The starting design is a helical minibinder of 66 residues, set against a Nudix hydrolase domain-containing protein from Chloroflexota.

Target sequence: MGAAQQGFDPSRWMIIPRTVIFLTNGGDLLLMKRAANRRVFPNRYNGLGGHVERNETVEAAALREVREECGIPPEQIRDFRLRAISHIASSATGGIMVFVFTGEALTREVQATSEGELHWIPLPMVYGLPLVGDLPHLLPRLFGQSARRDLIYLHVGYDAHDQMVITFGDGQTD

Starting design: MSEEEYEEAYKYFKKYYKKEVDKIIKLFGKKQAKKVALYLEEQGLSDEEFDERVKLMSERIEELLK

Co-folded model of the target and the binder:
Amino acid sequence: MGAAQQGFDPSRWMIIPRTVIFLTNGGDLLLMKRAANRRVFPNRYNGLGGHVERNETVEAAALREVREECGIPPEQIRDFRLRAISHIASSATGGIMVFVFTGEALTREVQATSEGELHWIPLPMVYGLPLVGDLPHLLPRLFGQSARRDLIYLHVGYDAHDQMVITFGDGQTD
Amino acid sequence: MSEEEYEEAYKYFKKYYKKEVDKIIKLFGKKQAKKVALYLEEQGLSDEEFDERVKLMSERIEELLK
Repeated sequence: MGAAQQGFDPSRWMIIPRTVIFLTNGGDLLLMKRAANRRVFPNRYNGLGGHVERNETVEAAALREVREECGIPPEQIRDFRLRAISHIASSATGGIMVFVFTGEALTREVQATSEGELHWIPLPMVYGLPLVGDLPHLLPRLFGQSARRDLIYLHVGYDAHDQMVITFGDGQTD
Repeated sequence: MSEEEYEEAYKYFKKYYKKEVDKIIKLFGKKQAKKVALYLEEQGLSDEEFDERVKLMSERIEELLK
């Protein structure tokens, strides 16, 4: 079967694949504080991550972004795992699919980048930070006392007032 | 930060933010409450910034109980 027979149809709902990675060490979470001079969300905190490129798997992209953005190689990460898939309906014709990974770093040594500052932050204090996007809603499900290891599915939509509306797939069952 | 400074930061946090500290302990454990106190002290925040961060944290972790 050739590539053309895979049924690519650009008139359908299209997504840009992206990764986000949350590394822990001793109860701290590694976050990047976006640079003050960024046009979008300056001084806000996010995990590591970036776009999935044409010639890599989603997991390979996540590990590549970790190495590029903080210098930690895959062999110094334990329990690296896909924990959530966030579907962000960001426009009328397309959106973003975010593959969210967690892992335990065996080192706290990190390398600064031009994208922002890296900070190891105690997990409870993470909730007191100016966080990007859906993170205030997602992080409790990843790291809370009752957090489960099951894959989390969420949809991020926007209402008529451009306010984020988050729906979790696992919360619908009794 | 010296051990003495660490303990003073935690004592301050417990004294002035007891409800918040108790919430952190319930959800994350005492070790994490001490780490939060240390983190906040190391940030060199103004009193207003300190209060703002702690209150936001408290509001957000309260949602974990719902």

The structures and binding effects described here are model predictions, and experiments might show something different.

The binder's second, third and fourth helices gather around a short helical stretch of the target. Binder residues Ile24, Phe28, Val36, Tyr39, Leu40 and Met57 form a largely nonpolar surface against the target's Pro124, Met125 and their neighbours. On one side, the binder's Gln32 and Lys35 reach the target's Gly26–Asp28 segment. On the other, its Arg60 hydrogen bonds to the backbone near the target's Tyr127. Each mutant is made from the working design, the best so far, and compared with it.

The first mutant combines R53K and L56G, and the predicted outcome is a loss of affinity. In the working design, binder Arg53 only grazes the target's Met125, Gly128 and Leu129, while Leu56 rests on target Gly128. The mutant cannot be placed reliably, so its contacts are unknown. Glycine removes the side chain at 56 and tends to destabilize helices, and either effect could contribute.

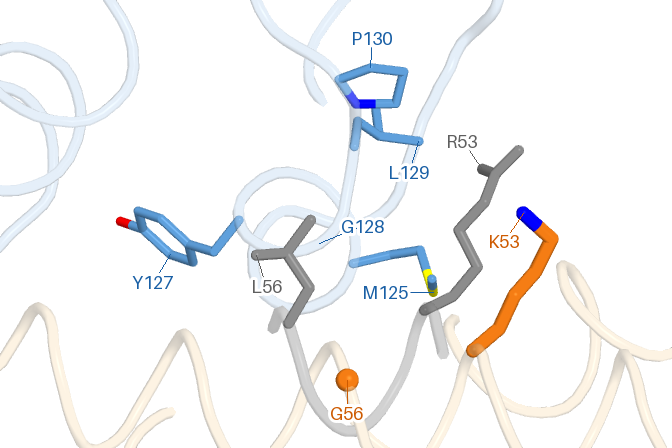
R53K and L56G near the target's Met125, Gly128 and Leu129, with old side chains gray, new ones orange and target residues blue. Throughout, dashed lines are the polar contacts of just the one model drawn; the text follows the consensus of the predictions, so the two can differ.

F28L with K35N is predicted to be a severely impaired binder. The binder's Phe28 lies against target Leu123, Pro124 and Tyr127. Its Lys35 hydrogen bonds to the backbone of target Gly26, forms a salt bridge with Asp28 and leans on Pro122. No dependable structure emerges, but leucine lacks the broad aromatic face, and asparagine has neither lysine's reach nor its charge.

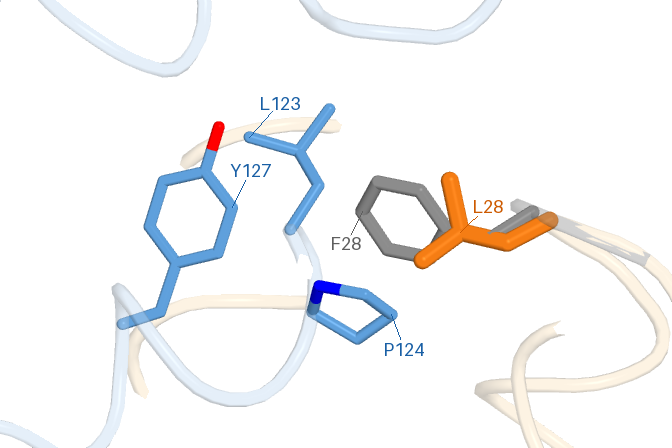
F28L laid onto the earlier design's pose, with target Leu123, Pro124 and Tyr127.

With K35L and Y39E, computed affinity is far lower than in the working design, and the binding mode is uncertain. Leucine cannot supply the polar bonds of binder Lys35. Glutamate puts a charge where binder Tyr39 covers the target's Ile121, Pro122 and Met125, a nonpolar patch that would offer little to repay the cost of shedding water.

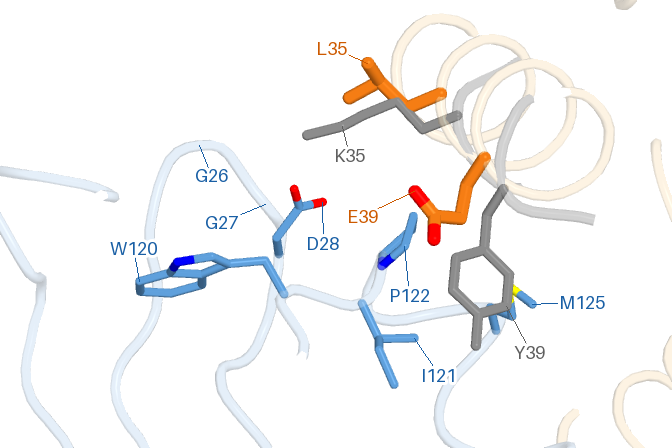
Y39E and K35L beside target Gly26, Asp28, Ile121, Pro122 and Met125.

For K26D with R60T, the prediction is a large loss of affinity. Binder Lys26 merely brushes target Gln145, whereas Arg60 hydrogen bonds to the backbone of target Tyr127 and Leu129 and lies along Tyr127 and Pro136. Threonine is probably too short to do the same. That makes R60T the likelier cause, although the mutant's placement is unresolved and the pair is not separated.

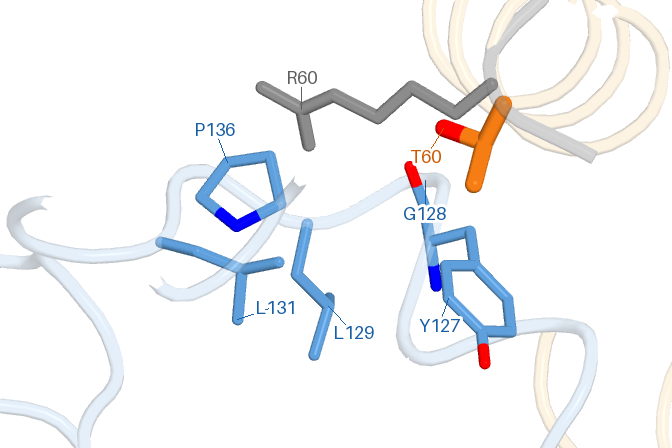
R60T superimposed on the earlier design's pose, near target Tyr127, Leu129 and Pro136.

The mutant carrying K35W and L64F is modelled as an impaired binder, with no trustworthy arrangement on the target. Tryptophan gives up the charge that pairs binder Lys35 with target Asp28. Phenylalanine puts a rigid ring where Leu64 meets target Pro140. Added nonpolar bulk apparently does not make up for what is removed.

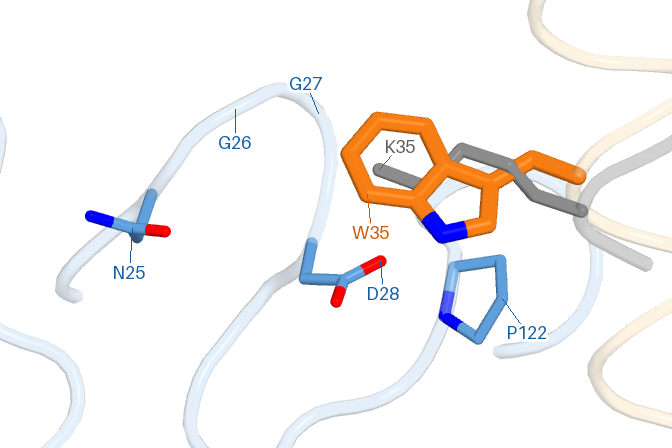
K35W next to target Gly26, Gly27, Asp28 and Pro122.

L27E with F28M gives much lower predicted affinity and no clear docking position. Binder Leu27 has only a glancing contact with target Gln145, so the more obvious change is the loss of the Phe28 ring. Flexible methionine may cover the target's Leu123, Pro124 and Tyr127 less well, though the new charge at 27 could also matter.

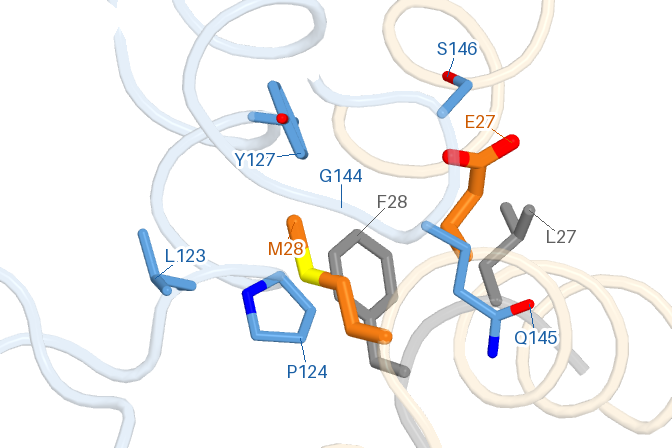
F28M and L27E with target Leu123, Pro124, Tyr127 and Gln145.

Q32Y and M57L together bring a predicted loss of affinity. Binder Tyr32 keeps glutamine's hydrogen bond to the backbone of target Gly27 and its contacts with Gly27 and Pro124, and adds Leu123. Binder Leu57, however, touches Met125 alone, where methionine also reaches Pro124. The shorter reach at 57 may outweigh the extra contact at 32.

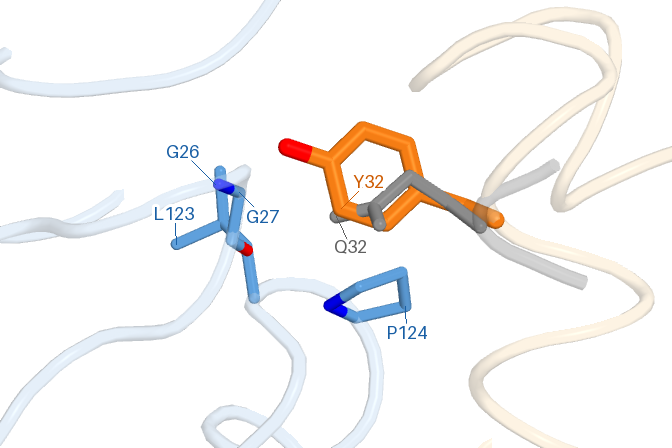
Q32Y alongside target Gly27, Leu123 and Pro124.

The computed verdict on L27H with F28Y is an impaired binder. Histidine replaces a binder leucine on the fringe of the interface, near target Gln145, and tyrosine adds a hydroxyl to the ring facing Leu123, Pro124 and Tyr127. The modelled complex is too uncertain to show which replacement is responsible.

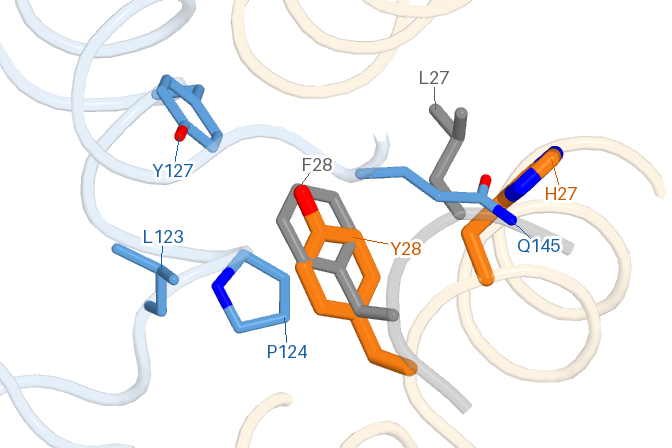
F28Y and L27H near target Leu123, Pro124, Tyr127 and Gln145.

With F28M and R60M, predicted affinity falls far below that of the working design, and the binder finds no well-defined seat. Methionine approaches arginine in length but has no guanidinium group to donate hydrogen bonds to the backbone of target Tyr127 and Leu129. The ring at binder position 28 goes too, so the loss may come from either site or both.

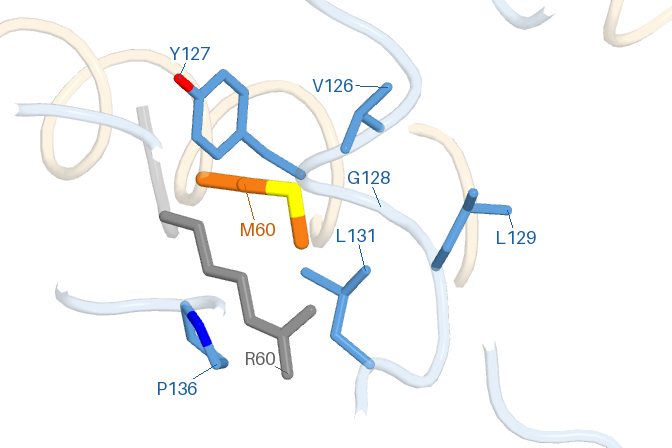
R60M overlaid on the earlier design's pose, with target Tyr127, Leu129 and Pro136.

Pairing K26D with R53Y leads to a predicted loss of affinity. Binder Asp26 skims target Gln145 just as lysine does, while Tyr53 settles onto Met125 and Gly128 and Ile61 gains a contact with Pro124. Binder Lys35, though, now lies near the target's Arg108. Repulsion between these positive charges may offset the closer fit.

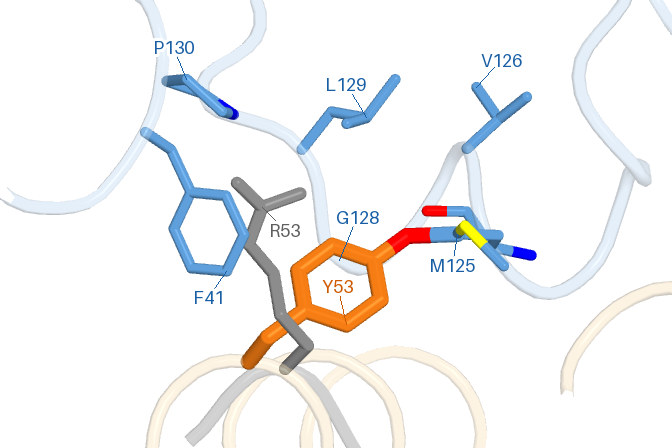
R53Y among target Met125, Gly128, Leu129 and Pro130.

R53L with L64M is expected to be an impaired binder. Leu53 meets the target's Phe41 and Met125, and Met64 extends beyond Pro140 to Tyr127 and Gly144. Elsewhere, binder Leu27 closes on target Gln145, while binder Ile61 loses Tyr127. The contacts, mostly gains, do not readily explain the result.

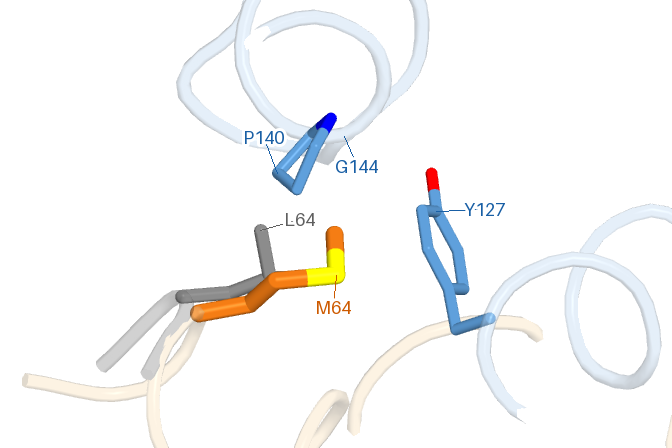
L64M beside target Tyr127, Pro140 and Gly144.

For F28Y with Y39W, predicted affinity is higher, and this mutant becomes the working design. Binder Trp39 retains the target's Ile121, Pro122 and Met125 and also reaches Leu129. Tyr28 keeps Leu123 and Pro124 but loses Tyr127. Binder Arg53 now rests on target Pro130, and Gln32 loses its side-by-side contact with Gly27 while keeping the hydrogen bond. Wider coverage by tryptophan's larger ring is a plausible source of the gain, but neither replacement is tested alone.

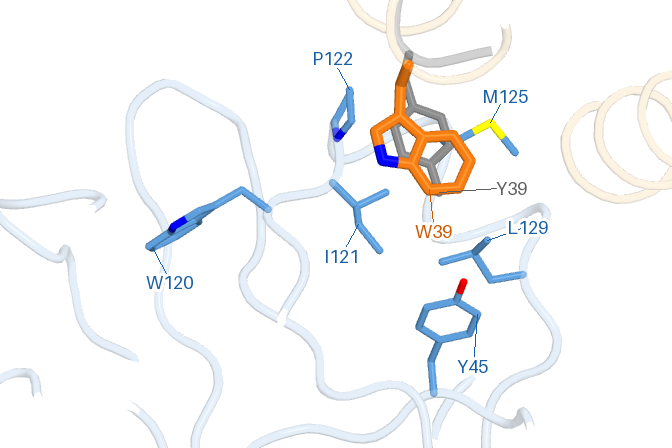
Y39W with target Ile121, Pro122, Met125 and Leu129.

R53L and L64M, made in this new background, give a large predicted loss of affinity. Leu53 trades arginine's contact with target Pro130 for Met125, and Met64 adds Gly144 to Tyr127 and Pro140. Binder Gln32 regains its contact with Gly27, but Lys35 comes near target Arg108, and Arg60 loses both its hydrogen bond to Leu129 and its contact with Pro136. The replacements may cost most by disturbing Arg60, which sits between them on the same helix.

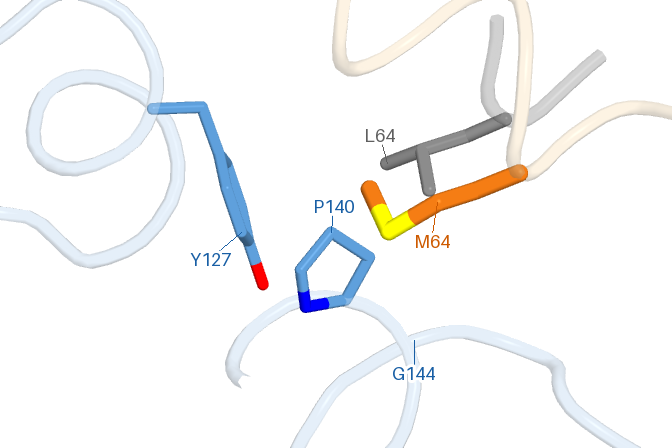
L64M near the target's Tyr127, Pro140 and Gly144.

Q32E with E41K is predicted to be an improved binder and takes over as the working design. Binder Glu32 gives up the hydrogen bond to target Gly27 and the contact with Pro124, and it sits near the like-charged Asp28. Binder position 41 has no lasting contact with the target before or after. The contacts do not account for the gain, which might reflect altered charge interactions within the binder.

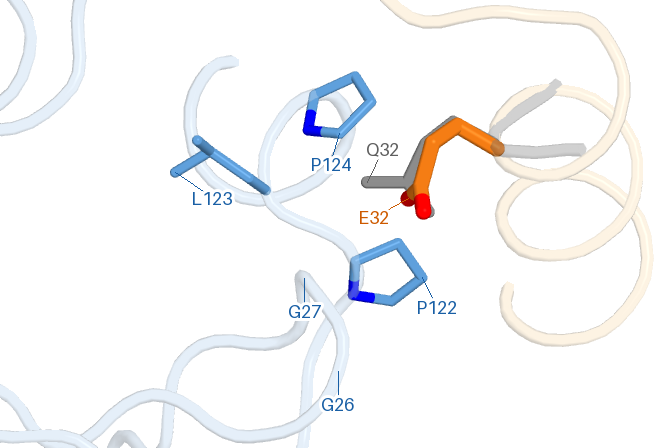
Q32E next to target Gly26, Gly27 and Pro124.

With F13L and E42K, computed affinity is higher, and both replacements are carried forward. Neither position, in the binder's first and third helices respectively, engages the target consistently with its old or new side chain. Any benefit is presumably indirect, perhaps through helix packing or overall charge.

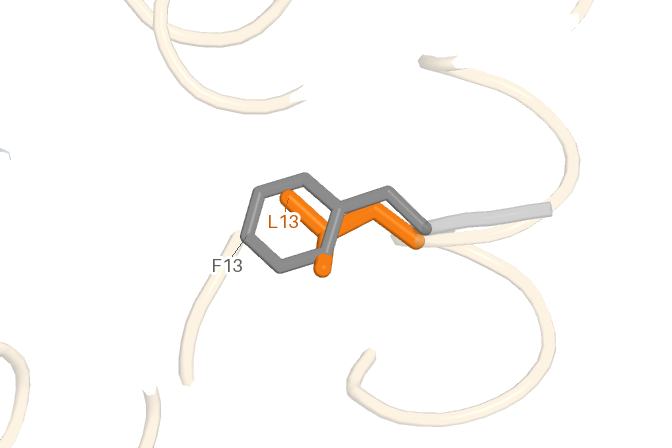
F13L, with no target residue close enough to be drawn.

The predicted outcome of K35L with V36W is a large loss of affinity, and the complex cannot be modelled with confidence. Leucine removes the bonds from binder Lys35 to target Gly26 and Asp28. Tryptophan is also much larger than Val36, which sits against the target's Pro124 and Met125, and may crowd the middle of the interface.

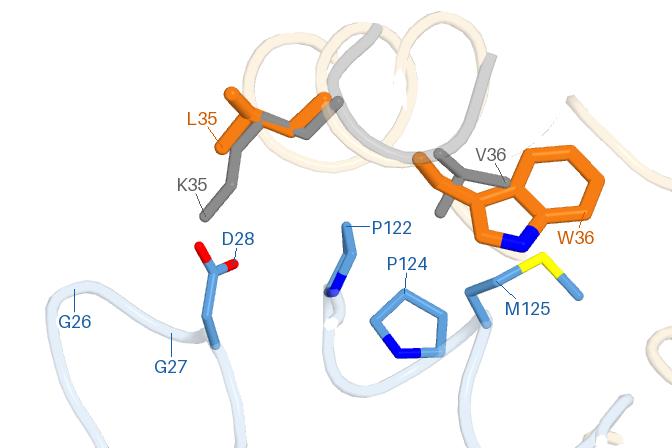
V36W and K35L placed on the earlier design's pose, with target Gly26, Asp28, Pro124 and Met125.

M57V with L64I is modelled as a greatly impaired binder. Val57 keeps target Met125 but loses Pro124, as leucine does at this position, while Ile64 retains Tyr127 and Pro140. Binder Arg53 also loses Pro130, and Arg60 loses Pro136. Both new side chains branch at the beta carbon, which suits helices less well, and they may shift the fourth helix as a whole.

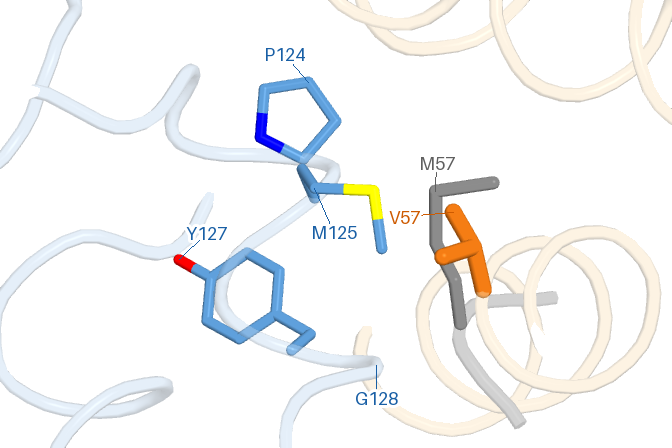
M57V near target Pro124, Met125, Tyr127 and Gly128.

The best design overall carries F13L, F28Y, Q32E, Y39W, E41K and E42K. It is predicted to bind far better than the starting design, and its interface is modelled with confidence.

Final design: MSEEEYEEAYKYLKKYYKKEVDKIIKLYGKKEAKKVALWLKKQGLSDEEFDERVKLMSERIEELLK

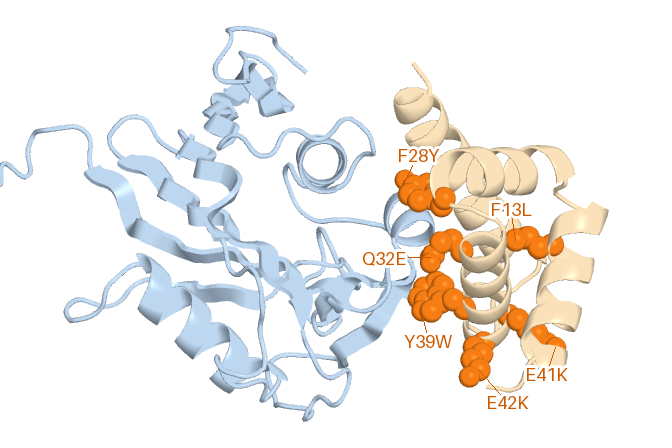
The whole final complex, with the target pale blue, the binder pale orange and side chains that differ from the start as orange spheres.

The predictions favor a binder that encloses the target's Pro124 and Met125 in nonpolar side chains: Ile24, a compact Val36, Leu40 and a long, unbranched Met57. They favor aromatic rings alongside, with tyrosine at binder position 28 against target Leu123 and Pro124, and tryptophan at 39 spanning Ile121, Pro122, Met125 and Leu129. Long, positively charged side chains hold the flanks. Binder Lys35 pairs with target Asp28 and the Gly26 backbone, and Arg60 bonds to the backbone of Tyr127 and Leu129. The binder's Arg53, Leu56 and Leu64 complete the fourth helix's contacts with the target's Gly128–Pro130 stretch, Tyr127 and Pro140.

The changes to avoid, by these predictions, are removing the charge at binder position 35 or 60, losing the ring at 28 or 39, shortening 57, putting glycine at 56 and adding bulk at 36. Extra nonpolar contact at 53 and 64 brings no predicted benefit in the pairs tried, whereas the hydrogen bond from position 32 appears dispensable. Because every mutant carries two replacements, these preferences are inferences, firmest where different pairings agree.